# Mutations in a nanobody against an Arf-GAP domain-containing protein

The starting design was a nanobody modelled against an Arf-GAP domain-containing protein from flowering plants (Mesangiospermae), possibly a single domain of it. All structures and binding outcomes described here were computed rather than measured.

Target sequence: MKRKVEEDEKNEKIVRNLMKLPSNRRCINCNSQGPQYVCTNFSTFVCATCSGIHREFSHRVKSVSMATFTAEDVAALRECGNEVINHQLPNRQTQLIIF

Starting nanobody: EVQLVESGGGLVQPGGSLRLSCAASGFTFSTYYMGWFRQAPGQEREFVAAILPDGGIGDYSDSAEGRFTISRDNAKNTVYLQMNSLKPEDTGVYFCARKPLGGSARAYDVWGQGTQVTVSS

Predicted structure:
């Protein structure tokens, strides 16, 4: 109980620190500044508008200010983030991001 | 006086739907995050859904994702939970709560009294 709350708070802090990395300061989909959502399907940071679009595609989206993040969420965000996804889909990402 | 009052609970068969409402008073509703929680007998209160002041979706629990929809109407100072495809394990008392800006994602400071939802044949 208290241990779960402490774990959630630790994970929230880790996510906020990851948001400070340069590639994570811009929405992966539209490049807008200061994304406040995470799409856990791709372990990416996205803005509010693009988070709504992800939800229309049945992707799992979490608000950094409102959601709790599991250890699994944090591990995936540490290993991926916007930087890694950009490298995986450089040309197709331009077509996918333009909605 | 700050108050949150839930309504809309009841008895429903598995697969059914209910819409919960939470009427807020005594504070500037449109500047607060809002959440829904539930508690089954003998269980800890668990998170269900959260919504940002502007109506943006904050989060859903794994059990709520895909079945429940949180929404708000700032003109009516009301937050809603639409519950579809209800299961017996959704049975419990549902609480709404408000959260100020900042702090932990689960730092809710005012709670309603709850409304009973029972899903049974």

Residues are numbered sequentially along each chain, not by an antibody scheme. The nanobody's Tyr33, Ala50, Leu52 and Ala105 gathered around target Met66. In CDR2, Gly58 formed a backbone-to-backbone hydrogen bond with target Ser63, while Asp59 and the framework's Asp62 and Glu65 formed salt bridges with target Arg60. CDR3 met target Glu9, Glu12 and the loop from Met66 to Thr68.

## Glycine 56 to asparagine

Predicted affinity rose when glycine 56 in CDR2 was mutated to asparagine. Glycine had only grazed target Tyr37, and asparagine also brushed Ala48, although such light contacts do not clearly explain the gain. This variant became the running best.

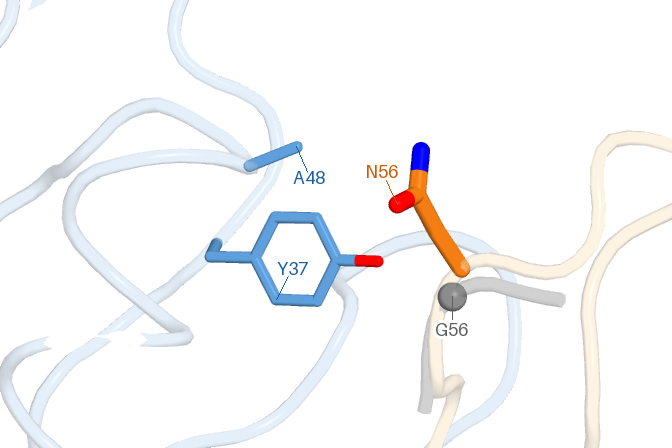
Glycine 56 (gray) to asparagine (orange), with target Tyr37 and Ala48 in blue. Throughout, dashed lines are the polar contacts of just the one model drawn; the text goes by what most predictions agree on, which may be fewer bonds.

## Leucine 52 to aspartate

Mutating leucine 52 to aspartate in CDR2 was predicted to be advantageous, and the change was carried forward. Both side chains lay against target Met66. Nanobody Lys99 gained a hydrogen bond to the target's Ser65 backbone, while Ile57 lost its backbone bond to target Tyr37. The carboxylate may have helped position Lys99.

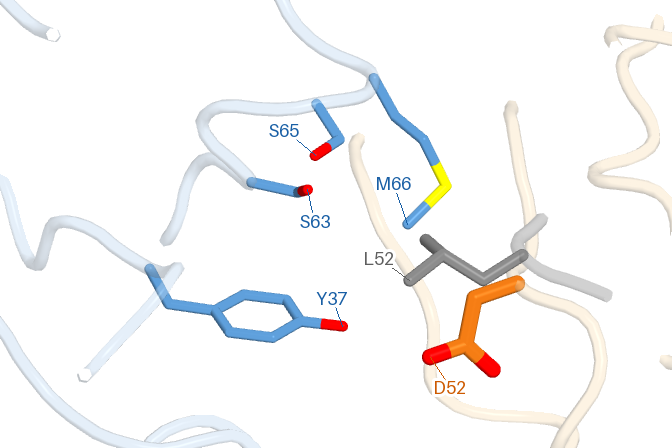
Leucine 52 to aspartate, with target Tyr37, Ser63, Ser65 and Met66.

## Serine 104 to valine

Predicted affinity fell with serine 104 to valine in CDR3, and serine was retained. Serine had lightly contacted target Glu12 and Ser65, whereas valine skimmed Glu9 and Glu12; nanobody Glu44 also lost contact with target Met1. A short, nonpolar branch probably offered little to this charged helix.

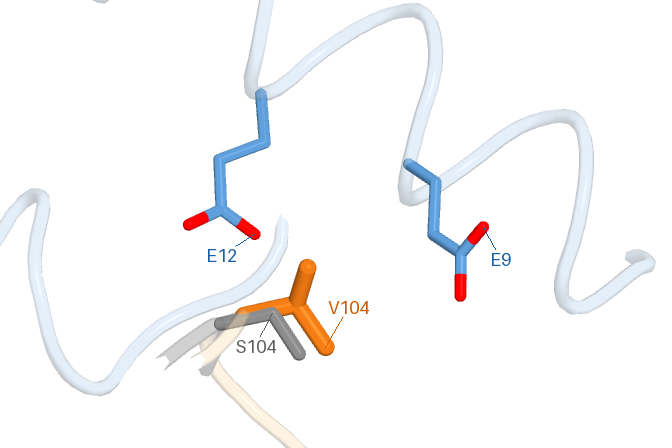
Serine 104 to valine, with target Glu9 and Glu12.

## Glycine 103 to tryptophan

Changing glycine 103 to tryptophan was predicted to destabilize the complex severely. This CDR3 glycine had sat just within reach of target Glu12 and Arg16. The variant could not be placed reliably, perhaps because the indole lacked room, and was dropped.

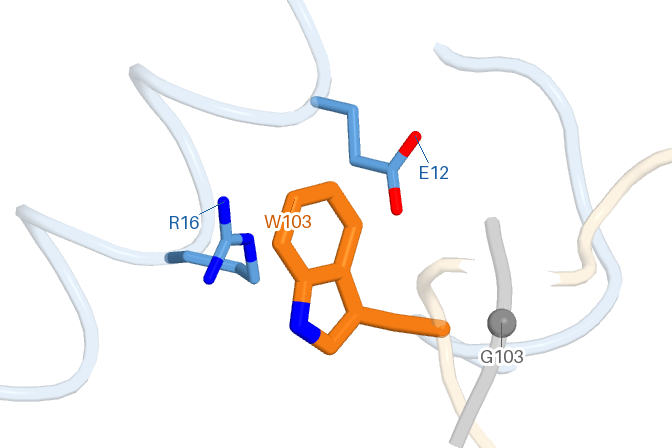
Glycine 103 to tryptophan, with target Glu12 and Arg16.

## Aspartate 52 to methionine

With aspartate 52 mutated to methionine, predicted affinity fell sharply. Contact with target Met66 persisted and nanobody Ile57 regained its bond to target Tyr37, but Lys99 lost its bond to target Ser65. This echoed the leucine pattern, suggesting that the retained aspartate contributed more than packing.

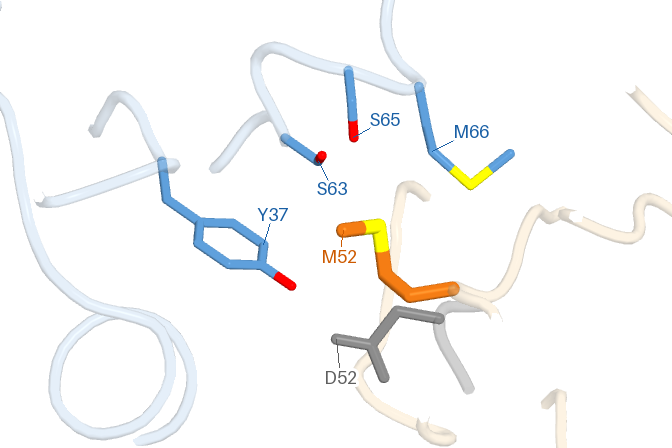
Aspartate 52 to methionine, with target Tyr37, Ser63, Ser65 and Met66.

## Glycine 58 to isoleucine

The mutation of glycine 58 to isoleucine was predicted to be highly damaging. Glycine had paired its backbone with target Ser63, and the variant had no dependable binding arrangement. A side chain may have obstructed the close approach to that strand.

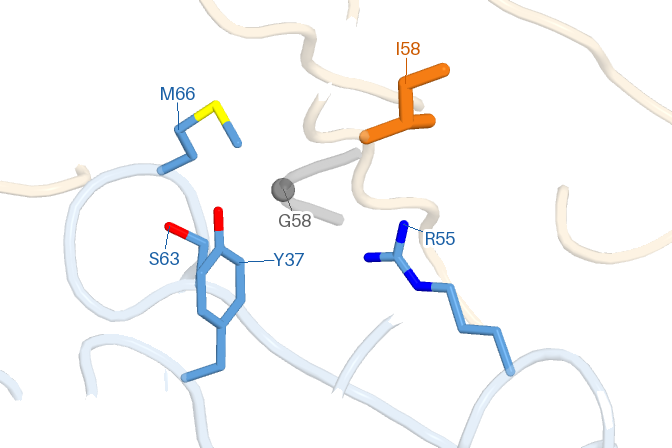
Glycine 58 to isoleucine, with target Tyr37, Arg55, Ser63 and Met66.

## Glycine 103 to glutamine

Changing glycine 103 to glutamine was predicted to be tolerated, without displacing the running best. Faint contacts shifted from target Glu12 and Arg16 to Glu12 and Ser65, and nanobody Glu65 regained a salt bridge with target Arg60. A flexible polar chain apparently fitted where tryptophan had not.

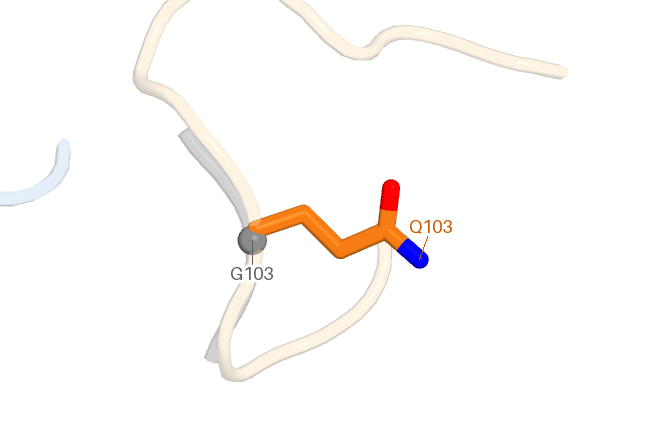
Glycine 103 to glutamine, with no target residue near enough to draw.

## Arginine 106 to histidine

Predicted affinity held about level with arginine 106 to histidine in CDR3, so arginine stayed. In the running best, it lay against target Asp8 and Glu9, forming a salt bridge with the latter. Histidine instead met Val5, Asp8 and Thr68 and hydrogen-bonded to Asp8. Nanobody Ser104 gained packing and a hydrogen bond with target Glu9, while Ala105 lost contact with target Met66. These changes may have cancelled out.

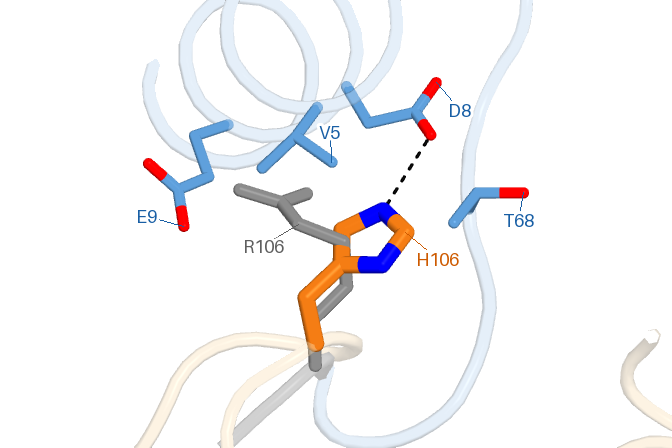
Arginine 106 to histidine, with target Val5, Asp8, Glu9 and Thr68.

## Arginine 106 to tyrosine

Mutating arginine 106 to tyrosine was predicted to destabilize the complex greatly. Like histidine, tyrosine gave up the salt bridge with target Glu9, hydrogen-bonded to Asp8 and contacted Thr68. However, nanobody Ser104 gained no compensating bond, which may account for the difference.

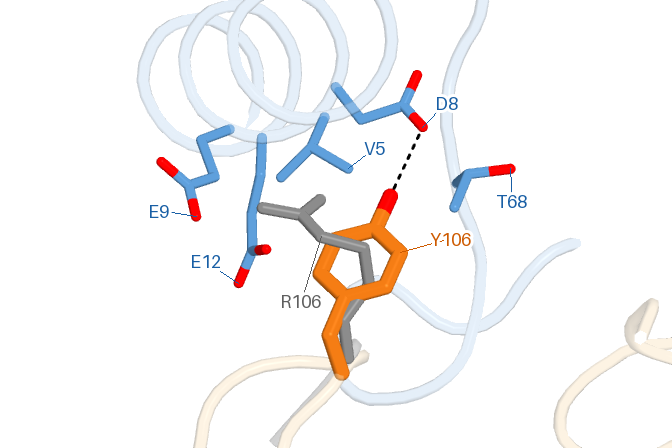
Arginine 106 to tyrosine, with target Val5, Asp8, Glu9, Glu12 and Thr68.

## Aspartate 59 to tyrosine

A large fall in predicted affinity followed the mutation of aspartate 59 to tyrosine. Aspartate had paired with target Arg60 and rested against Ala67, whereas the variant's placement was uncertain. Lost charge, added bulk or both could have been responsible.

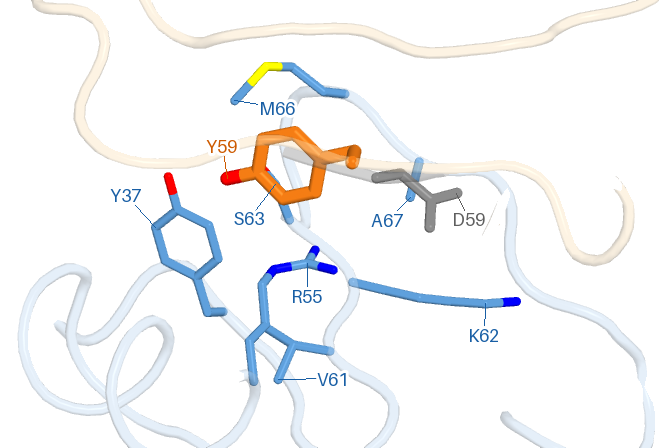
Aspartate 59 to tyrosine, overlaid on the earlier pose, with target residues including Lys62, Ser63, Met66 and Ala67.

## Isoleucine 51 to valine

Shortening isoleucine 51 to valine in CDR2 left predicted affinity essentially unchanged and was not adopted. Either residue made only marginal contact with target Met66. Nanobody Glu65 recovered its salt bridge with target Arg60, without evident benefit.

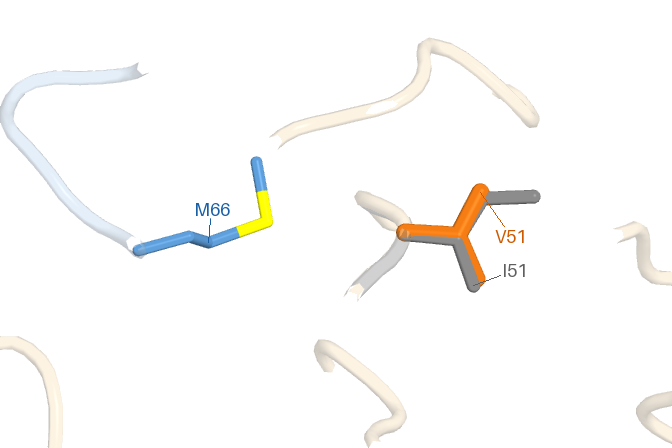
Isoleucine 51 to valine, with target Met66.

## Glycine 58 to alanine

Predicted affinity fell steeply on mutating glycine 58 to alanine. No reliable model of the complex emerged. Since even a methyl group was rejected, the backbone pairing with target Ser63 probably required glycine's small size or conformational freedom.

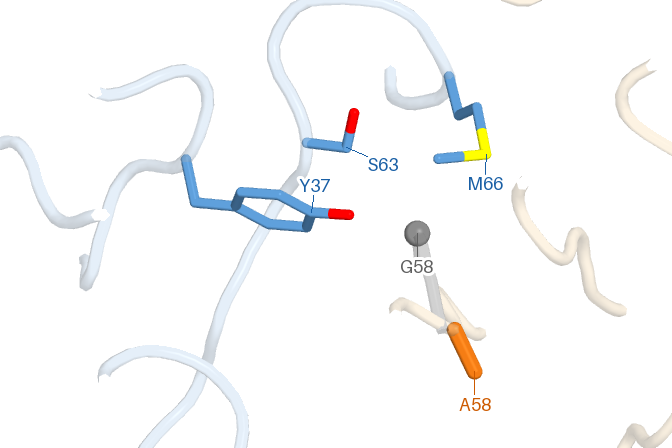
Glycine 58 to alanine, overlaid on the earlier pose, with target Tyr37, Ser63 and Met66.

## Aspartate 52 to proline

Changing aspartate 52 to proline was predicted to be severely damaging. Aspartate had bordered target Met66, but the variant could not be positioned with confidence. Proline removed the charge and the backbone amide hydrogen, and may have distorted CDR2.

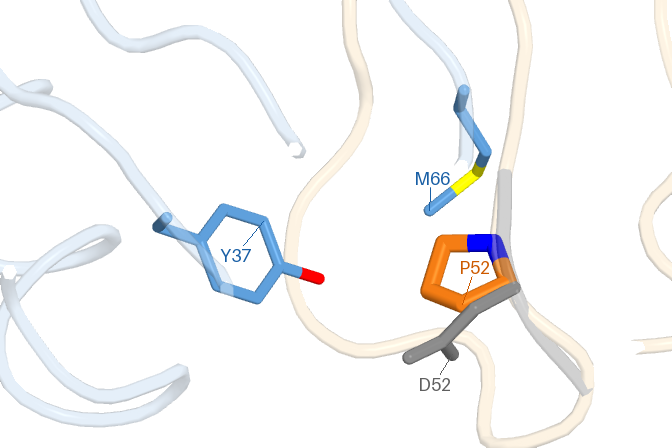
Aspartate 52 to proline, overlaid on the earlier pose, with target Tyr37 and Met66.

## Serine 104 to tyrosine

Mutating serine 104 to tyrosine was predicted to stabilize the complex, giving a new running best. Where serine had merely brushed target Glu12 and Ser65, tyrosine lay along Glu9, Glu12 and Lys13 and hydrogen-bonded to Lys13. Nanobody Ile57 also recovered its backbone bond to target Tyr37. Unlike valine, tyrosine seemingly had the reach to cover these helical side chains, with a hydroxyl suited to their polar ends.

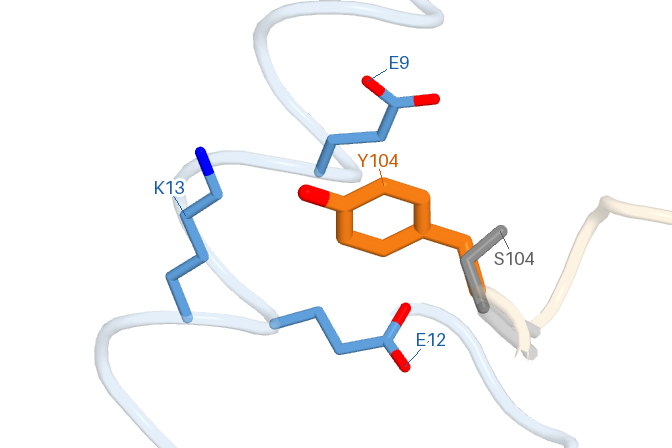
Serine 104 to tyrosine, with target Glu9, Glu12 and Lys13.

## Isoleucine 51 to valine, alongside Tyr104

On the new running best, isoleucine 51 to valine was again predicted to be tolerated but was not kept. The glancing contact with target Met66 remained, and nanobody Ile57 lost its packing against target Arg55 at no apparent cost.

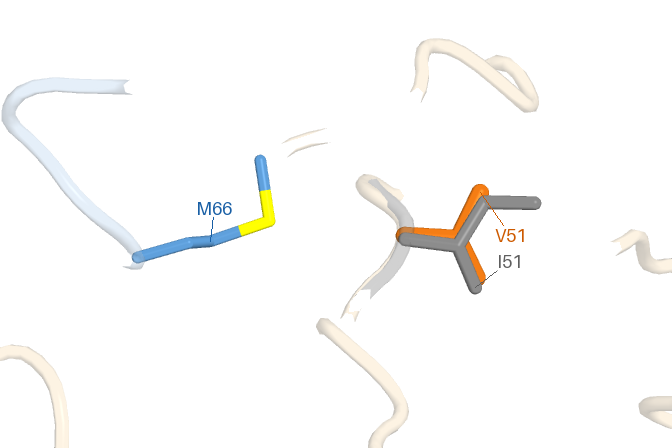
Isoleucine 51 to valine, with target Met66.

## Lysine 99 to histidine

Predicted affinity fell far below the running best with lysine 99 to histidine in CDR3. Lysine had lightly touched target Ser65; histidine instead settled against Met66, as did nanobody Tyr108. Nanobody Asp52 left Met66 and hydrogen-bonded to target Tyr37, while the bonds from Ile57 to target Tyr37 and from Tyr104 to target Lys13 disappeared. Lysine may therefore have helped organize both loops.

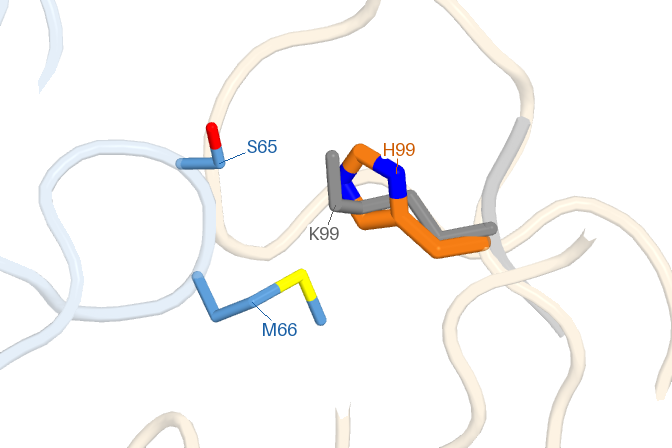
Lysine 99 to histidine, with target Ser65 and Met66.

## Alanine 50 to valine

Enlarging alanine 50 to valine in CDR2 was predicted to be damaging. Both residues contacted target Met66, but nanobody Tyr33 lost its packing against target Ser65. The added branch may have crowded an already snug site.

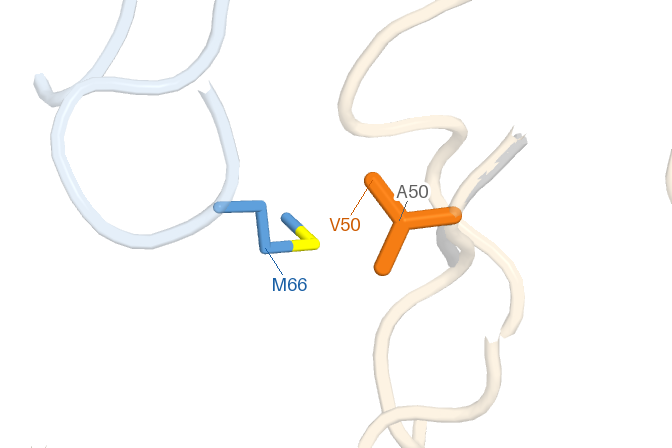
Alanine 50 to valine, with target Met66.

## Isoleucine 51 to tyrosine

The mutation of isoleucine 51 to tyrosine was predicted to destabilize the complex strongly. Isoleucine had scarcely reached target Met66, yet the variant yielded no trustworthy pose. Because valine was tolerated, the larger ring may have disrupted the nanobody's own packing.

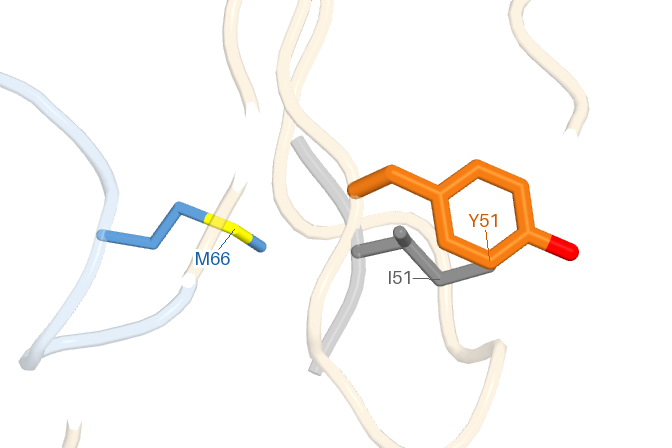
Isoleucine 51 to tyrosine, with target Met66.

## Aspartate 54 to asparagine

Predicted affinity hardly moved with aspartate 54 to asparagine in CDR2, and aspartate remained. Neither residue engaged the target consistently, so this charge probably mattered little.

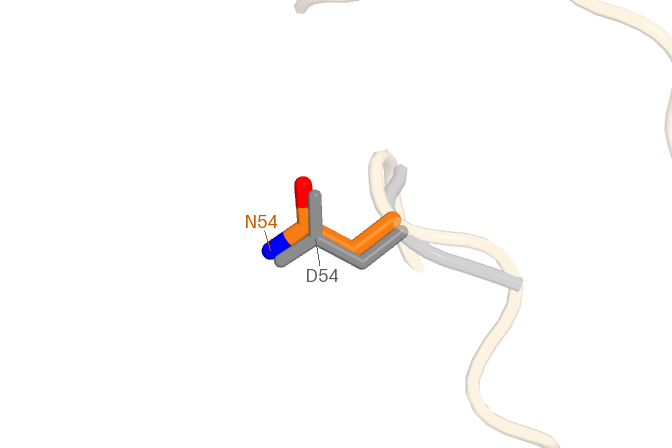
Aspartate 54 to asparagine, with no target residue near enough to draw.

## The final design and what the predictions favored

The best design combined glycine 56 to asparagine, leucine 52 to aspartate and serine 104 to tyrosine. Its predicted affinity was far above that of the start, with moderate confidence in the modelled interface.

Final nanobody: EVQLVESGGGLVQPGGSLRLSCAASGFTFSTYYMGWFRQAPGQEREFVAAIDPDGNIGDYSDSAEGRFTISRDNAKNTVYLQMNSLKPEDTGVYFCARKPLGGYARAYDVWGQGTQVTVSS

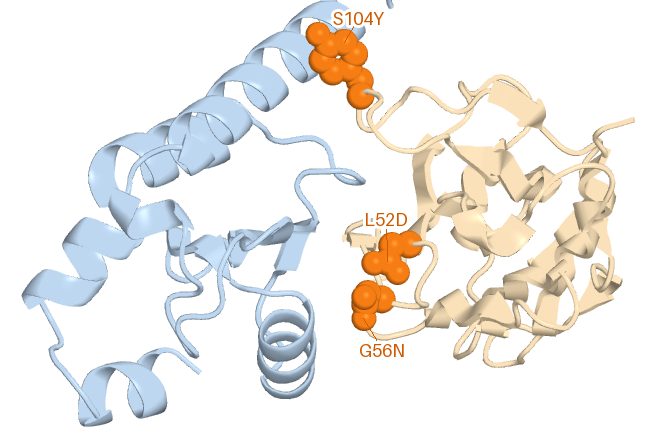
The final complex, with the target pale blue, the nanobody pale orange and the mutated side chains as orange spheres.

The predictions favored a binder that surrounded target Met66 with Tyr33, a small Ala50, Asp52 and Ala105, apparently supported by Lys99. They favored glycine at 58 for backbone pairing with target Ser63, and aspartate at 59 facing target Arg60. Nanobody Ile57, Tyr60, Asp62 and Glu65 also engaged the target's Arg55 and Arg60 patch, although, like Tyr33 and Ala105, they were never varied. Against the target helix, tyrosine was preferred at 104, with arginine or histidine at 106; at the interface edge, asparagine was preferred to glycine at 56.

The predictions disfavored alanine or isoleucine at 58, large aromatic residues at 51, 59, 103 and 106, valine at 50 or 104, and histidine at 99. Position 52 favored aspartate over leucine, methionine and proline, even though it lay against a hydrophobic target residue.